Fitting a minibinder to a STAS domain

The surface this binder covers is a patchwork of loops and helices, where polar serines, threonines and asparagines lie among aromatic and aliphatic side chains. It belongs to a STAS domain-containing protein from Gammaproteobacteria, and the binder is a helical miniprotein of 94 residues. Every structure and every shift in binding described here is computed, not measured.

The target sequence: MNTIKDDKYMVVYQPEQANIIFSGSFMLNGTSAYEPILELMKTAAEEQTINPLTIDIRQLQFINSSGINMMTKFVMYITEVKQLKTEVILLITQTTTWQRKLSINLQRLMPSLQEKLA

The starting binder: GLEELLKKALDEGKSFKEQAKYLKKYVDAIKKVFDKLEGDDKEFADKAVEHAYKLIDKANDLVEEDEEENKEEIKELIEFIAENLKFFYLFFLS

Each variant is built on the best design so far, called the template, and compared with it. All changes are in the binder. The first template is the starting design, which the prediction cannot place on the target with any confidence.

Q: Is the D41E variant going to bind the target worse?

A: No, it is predicted to bind better. The binder now settles into a defined position, with E41 on its helix 3 resting against target T97, hydrogen-bonding to it and forming a salt bridge with target K101. Glutamate carries the same charge as aspartate on a side chain one carbon longer, and that extra reach probably brings it within range of the lysine. This variant becomes the template.

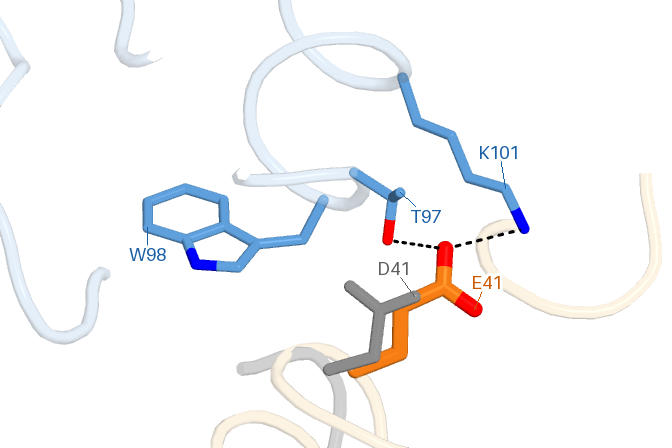
D41E beside target T97, W98 and K101, with the old side chain in gray, the new one in orange and target residues in blue. The close-ups each come from a single predicted structure, whose polar contacts are dashed; only those that persist from model to model count as bonds in the text.

Q: In terms of binding, is F44W an improvement or a regression over the template?

A: A large predicted regression. Binder F44, on helix 3, nestles against the hydrophobic target residues F62, I63 and W98. With tryptophan there, the complex has no reliable arrangement. The larger double ring is probably too bulky for the space, so the template keeps F44.

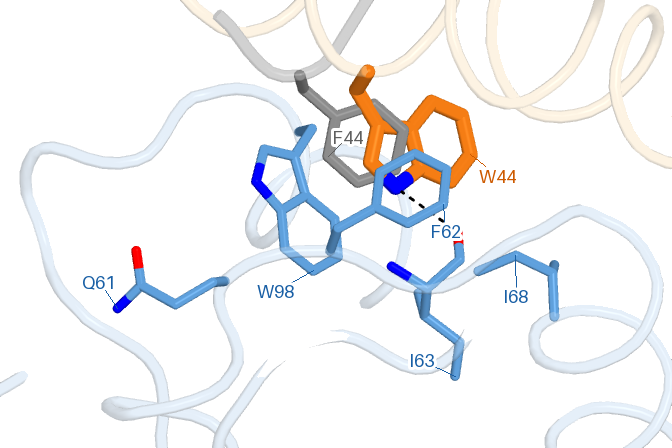
F44W with target Q61, F62, I63, I68 and W98.

Q: How does A48F with F88S rate as a modification to binding?

A: Harmful, the model predicts. Binder A48 on helix 3 touches target F62, while binder F88 on helix 4 covers target N64, S65 and I68. The variant cannot be placed reliably. Crowding at 48 or lost hydrophobic surface at 88 could each be responsible, and neither change is kept.

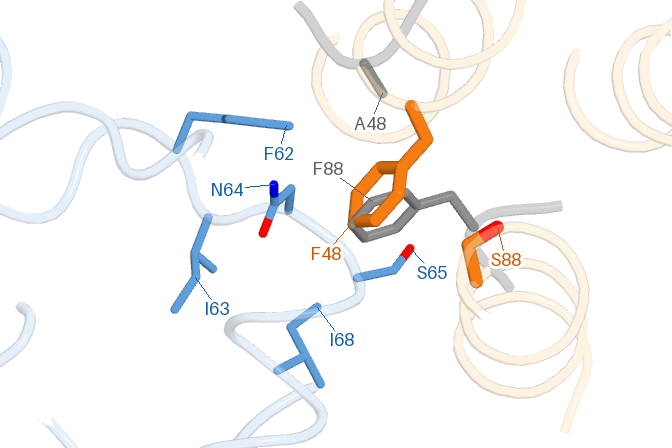
A48F and F88S with target F62, I63, N64, S65 and I68.

Q: Could you say whether the binder attaches better after D40V?

A: No, it is expected to attach less well. Binder D40, on helix 3, lies against target T96, T97 and W98, hydrogen-bonding to the T97 side chain and the backbone of T97 and W98. Valine's side chain cannot make those bonds, which may be why the binder's position becomes uncertain. D40 stays.

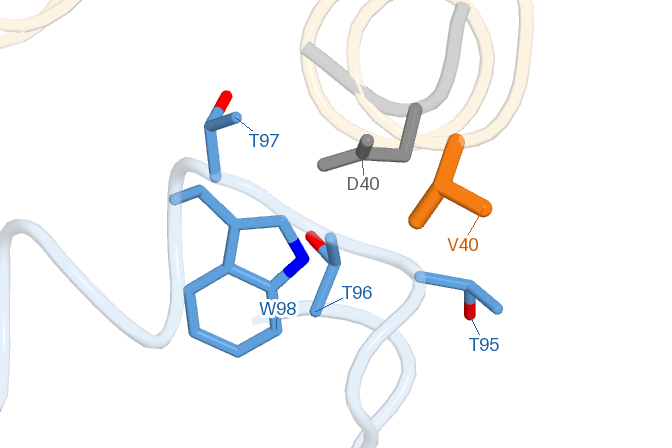
D40V with target T95, T96, T97 and W98.

Q: Do D28K, H51R and I81V together weaken binding?

A: Yes, in the prediction they do. Of the original residues, only H51 on helix 3 has a steady target partner, M27. Binder D28 on helix 2 and I81 on helix 4 have none. The variant loses its defined placement, and the contacts do not reveal which change is responsible. The template stands.

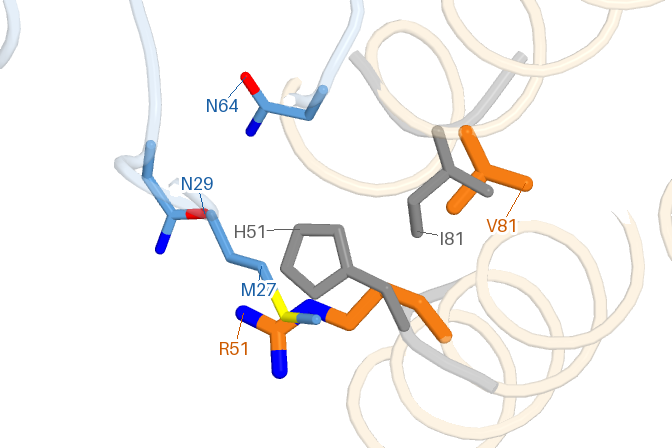
H51R and I81V with target M27, N29 and N64.

Q: Is the variant with E41N, F44R and F87T going to bind worse?

A: Yes, far worse by the model's estimate, and it is set aside. No trustworthy complex emerges, but the old contacts suggest reasons. Asparagine at 41 lacks the charge for the salt bridge to target K101, arginine at 44 brings a charge to target F62, I63 and W98, and threonine at 87 removes the helix 4 ring that lay against target S65 and I68.

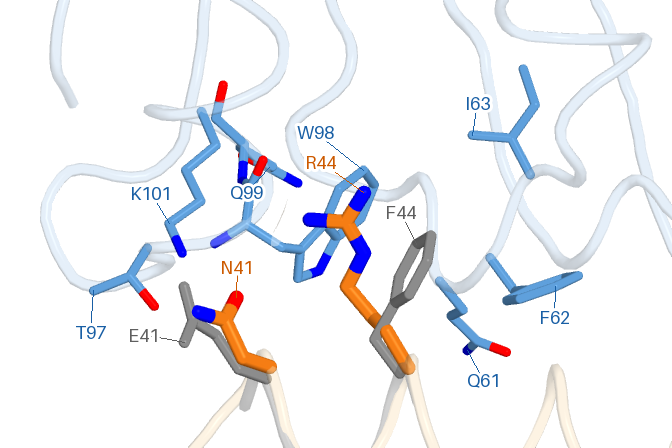
F44R and E41N, laid onto the template's pose, with target F62, I63, T97, W98 and K101.

Q: Is the combination of D40E, F44L and F80Y an improvement or a regression?

A: A large regression in computed binding. Lengthening binder D40 may misalign its hydrogen bonds to target T97 and W98, and leucine at 44 offers no flat ring to target F62 and W98. Binder F80, on helix 4 against target N29 and G30, gains a hydroxyl that needs room. With the binder's position unresolved, these remain possibilities, and nothing carries forward.

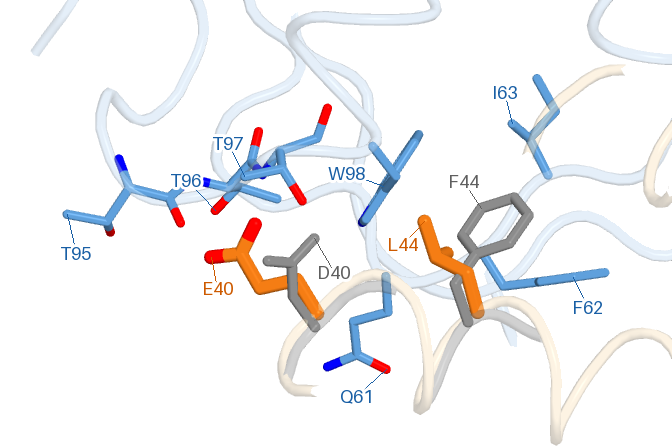
D40E and F44L, laid onto the template's pose, with target F62, I63, T96, T97 and W98.

Q: How would you rate F87Y with F88S for binding?

A: Harmful, going by the prediction. These neighboring binder phenylalanines together cover target S65 and I68, with F88 also reaching target N64. Making one more polar and shrinking the other plausibly erodes the hydrophobic face of helix 4. The variant finds no clear seat on the target and is dropped.

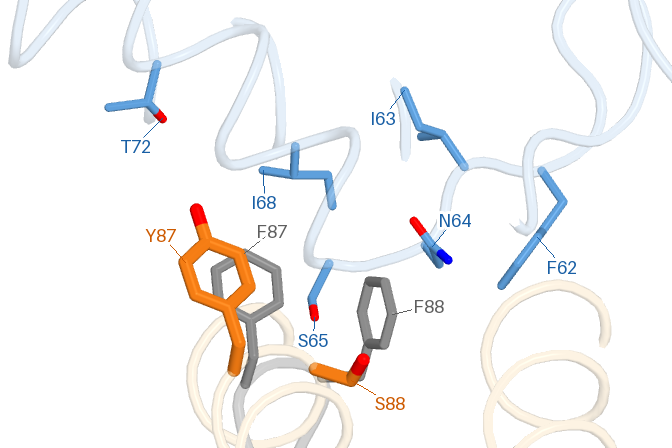
F87Y and F88S with target N64, S65, I68 and T72.

Q: After K58E, does the binder attach better than before?

A: No, its predicted binding is about as before. Binder K58, on helix 3, only grazes target N29, and glutamate there makes no lasting contact. Tolerance of a full charge reversal suggests a position on the fringe of the interface. The template keeps K58.

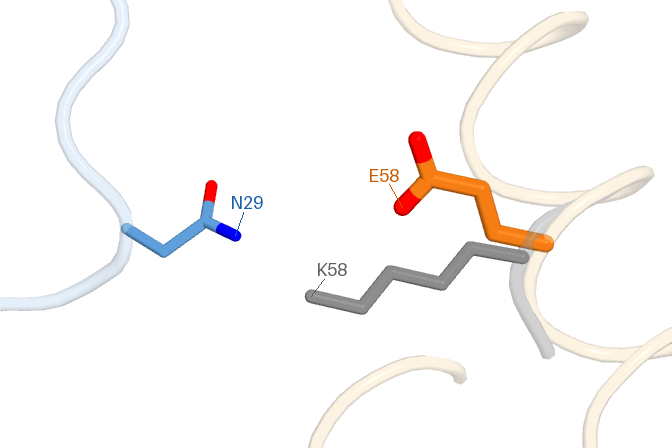
K58E with target N29.

Q: Does K47W weaken binding?

A: Yes, it is modelled as weaker. Binder K47, on helix 3, leans on target F62, probably through the hydrocarbon part of its flexible side chain. Tryptophan might seem a natural partner for that ring, but the placement becomes unreliable, perhaps because a broad, rigid group cannot lie where lysine does. K47 remains.

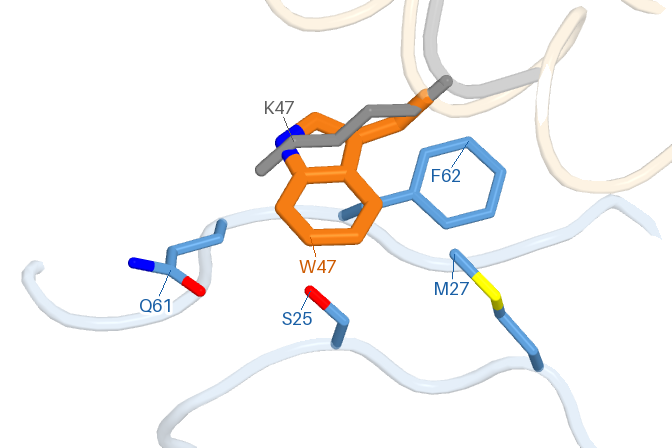
K47W with target S25, M27, Q61 and F62.

Q: Will the variant carrying D40N, E41K and K58T bind the target worse?

A: Yes, it is expected to bind far worse. Asparagine at 40 removes the charge from the group that bonds to target T97 and W98, and lysine at 41 would face target K101 with a like charge. Binder position 58 has already tolerated a change, so losing the acids is the likelier reason that no dependable complex forms. The template is unchanged.

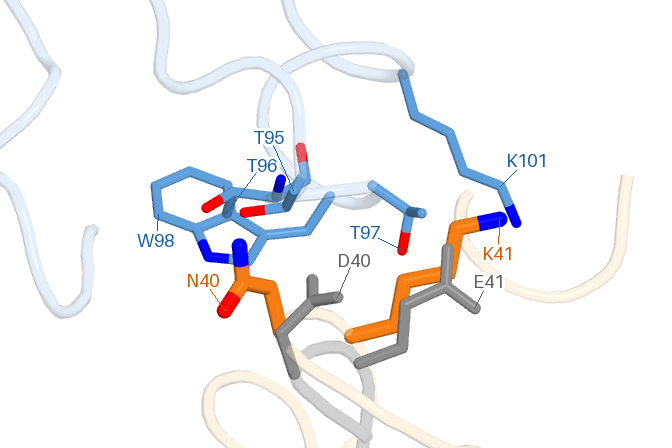
D40N and E41K, laid onto the template's pose, with target T96, T97, W98 and K101.

Q: For binding, do D40W, F80I and F88N amount to an improvement or a regression?

A: A steep regression, as computed. The variant gives up the carboxylate that bonds to target T97 and W98, the ring against target N29 and G30, and the ring over target N64, S65 and I68. Any of these losses could explain its uncertain position, and all the changes are discarded.

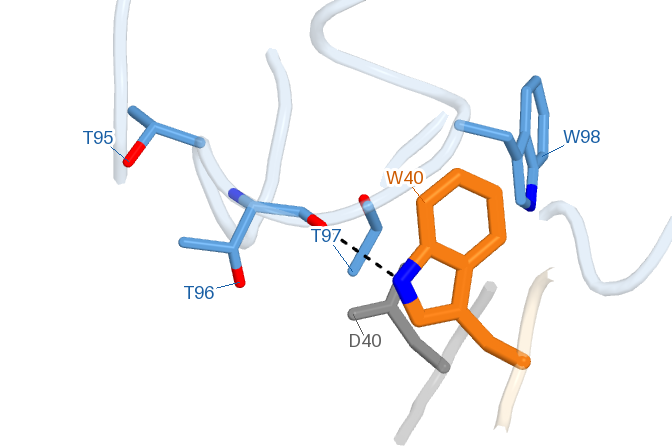
D40W with target T95, T96, T97 and W98.

Q: How does F44H with N84D rate as a modification to binding?

A: Strongly beneficial, the model predicts. Binder H44 keeps phenylalanine's contacts with target F62, I63 and W98, and adds hydrogen bonds to the I63 backbone and to W98. A compact ring with nitrogens apparently suits a hydrophobic spot that also has polar groups to satisfy.

On helix 4, binder D84 keeps asparagine's hydrogen bonds to the side chain and backbone of target S65. It fits less snugly there, though its charge may strengthen those bonds. Meanwhile, binder E41 loses its hydrogen bond to target T97 and settles against target K101. Neither change is tested alone, so the gain belongs to the pair, and both enter the template.

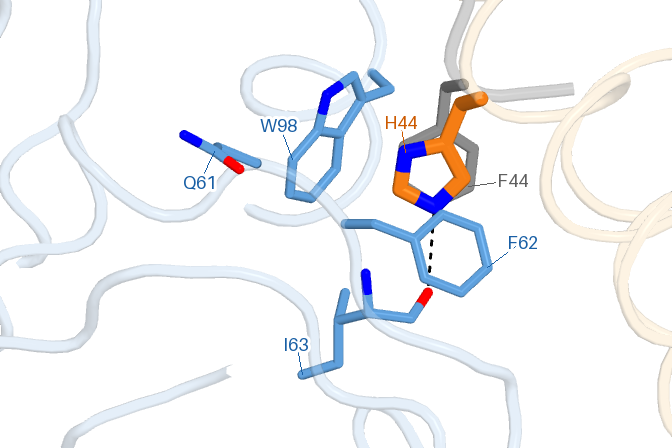
F44H with target Q61, F62, I63 and W98.

Q: Could you say whether H51R makes the binder attach better?

A: No, it is predicted to attach about as before. In this template, binder H51 touches target M27 and hydrogen-bonds to target N29. Arginine stays against M27 and bonds to its backbone instead, which looks like an even trade. The template stays as it is.

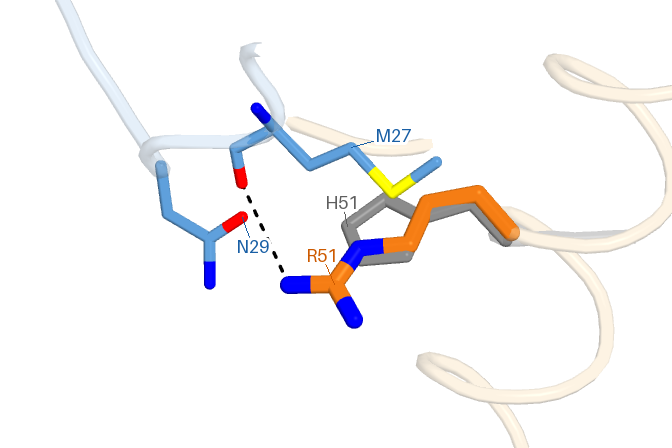
H51R with target M27 and N29.

Q: Does the combination of A48M, F80Y and F92M weaken binding?

A: Yes, predicted binding falls sharply. Binder Y80 only skims target G30, N64 and S66, where phenylalanine sat firmly against N29 and G30. Binder M48 keeps target F62 and reaches N64, while binder M92 retains a hydrogen bond to target K101 through its own backbone.

Other binder residues adjust. E41 eases away from target K101, F88 loses target N64, D84 rearranges its bonding to target S65, and F91 gains target I68 and N105. Extra bulk at 48 or 80 may shift the binder in a way the new contacts cannot repay. The variant is dropped.

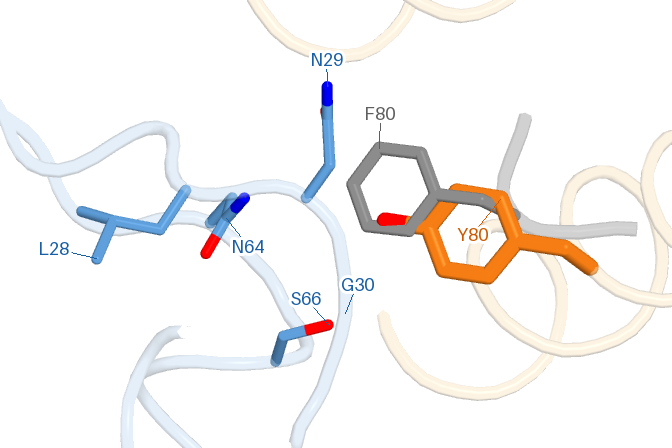
F80Y with target L28, N29, G30, N64 and S66.

Q: Is the variant with E83M and F87Y going to bind worse?

A: Yes, far worse in the model. On helix 4, binder E83 has no steady target contact, and methionine merely brushes target S65. Binder Y87 gives up phenylalanine's close fit against target S65 and I68, keeping only a light touch on S65. Binder F88 trades target I68 for F62, binder F91 picks up I68, and binder E41 loosens against target K101. The added hydroxyl is a plausible cause, though F87Y is never tested alone. Neither change is kept.

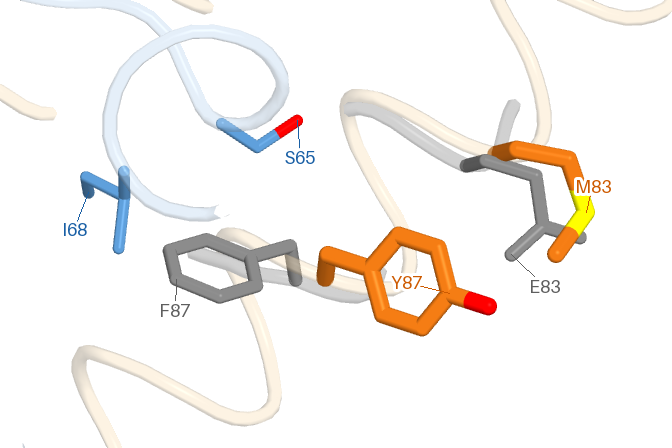
F87Y and E83M with target S65 and I68.

Q: Are D28K, V33A and H51R together an improvement or a regression over the template?

A: A predicted improvement, and all three carry forward. Binder positions 28 and 33, on helix 2, have no steady target contact before or after. Binder R51 rests on target M27 without histidine's hydrogen bond to target N29, and binder F92 gains contact with target W98.

These contacts do not clearly explain the gain. Since H51R alone is neutral, an indirect effect from helix 2 is plausible. D28K and H51R also appear in the weaker-ranked variant with I81V, so their companion change or the template seems to matter.

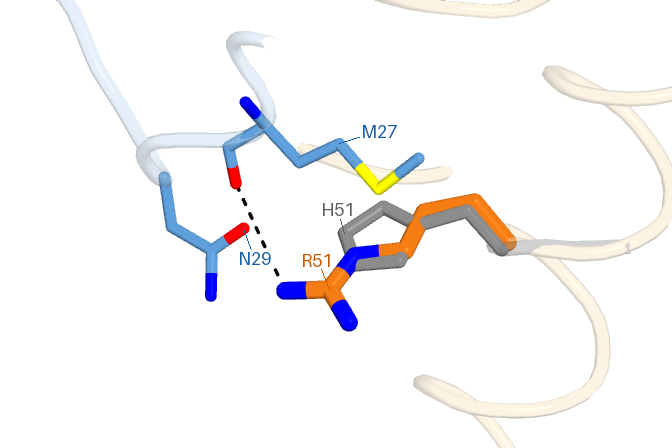
H51R with target M27 and N29.

Q: How would you rate F87L with F91T for binding?

A: Very harmful, according to the prediction. On helix 4, binder F87 covers target S65 and I68, and binder F91 lies against target K101 and L102. The smaller replacements probably leave both spots underfilled, and the binder no longer has a well-defined position. Both rings stay.

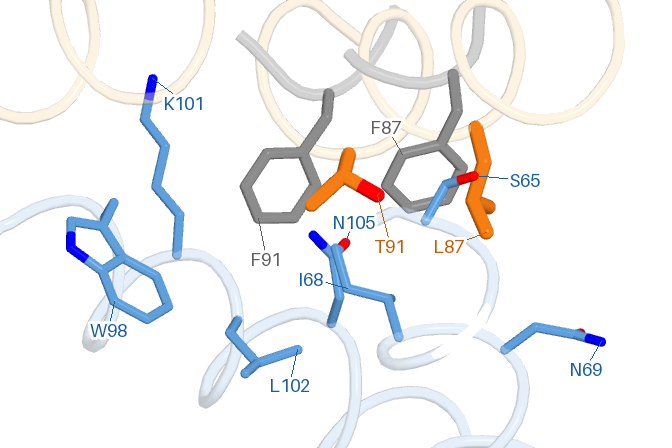
F87L and F91T with target S65, I68, K101, L102 and N105.

Q: After E41G, F80E and F91R, does the binder attach better than before?

A: No, it is expected to attach far less well. Glycine at 41 removes the salt bridge to target K101 and may loosen the binder's helix. Glutamate at 80 replaces the ring against target N29 and G30, and arginine at 91 would put a positive charge beside target K101. The prediction yields no firm complex, so these explanations are inferences, and the template stands.

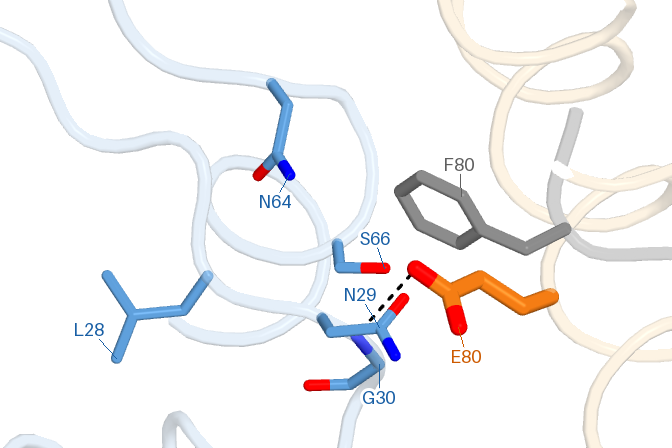
F80E with target L28, N29, G30, N64 and S66.

The best design overall carries D28K, V33A, D41E, F44H, H51R and N84D. It is predicted to bind far better than the starting design, with a confidently modelled interface.

Its sequence: GLEELLKKALDEGKSFKEQAKYLKKYVKAIKKAFDKLEGDEKEHADKAVERAYKLIDKANDLVEEDEEENKEEIKELIEFIAEDLKFFYLFFLS

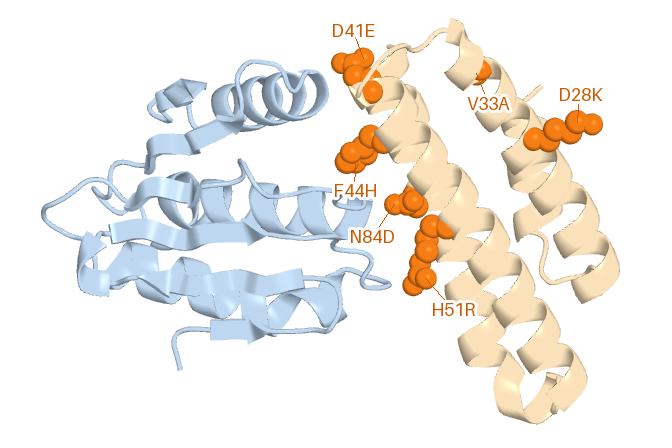
The whole final complex, with the target in pale blue, the binder in pale orange and side chains that differ from the start as orange spheres.

The predictions favor a binder that meets this target with acids and rings along helices 3 and 4. On helix 3, that means aspartate at 40 to hydrogen-bond with target T97 and the W98 backbone, and the longer glutamate at 41 to reach target K101. Position 44 suits a compact ring against target F62, I63 and W98. Histidine, which also bonds to the I63 backbone, does best there, in company with aspartate at binder 84 bonding to target S65. Binder K47 and a small A48 meet target F62, while histidine or arginine at 51 can cover target M27.

On helix 4, the predictions favor keeping the phenylalanines: 80 against target N29 and G30, 87 and 88 over target S65 and I68, 91 against target K101 and L102, and 92 beside target W98. They argue directly against valine at binder position 40 and tryptophan at 44 or 47. Less certainly, because those changes come only in combinations, they advise against removing the acid at 41, enlarging 48, or making the helix 4 rings smaller or more polar.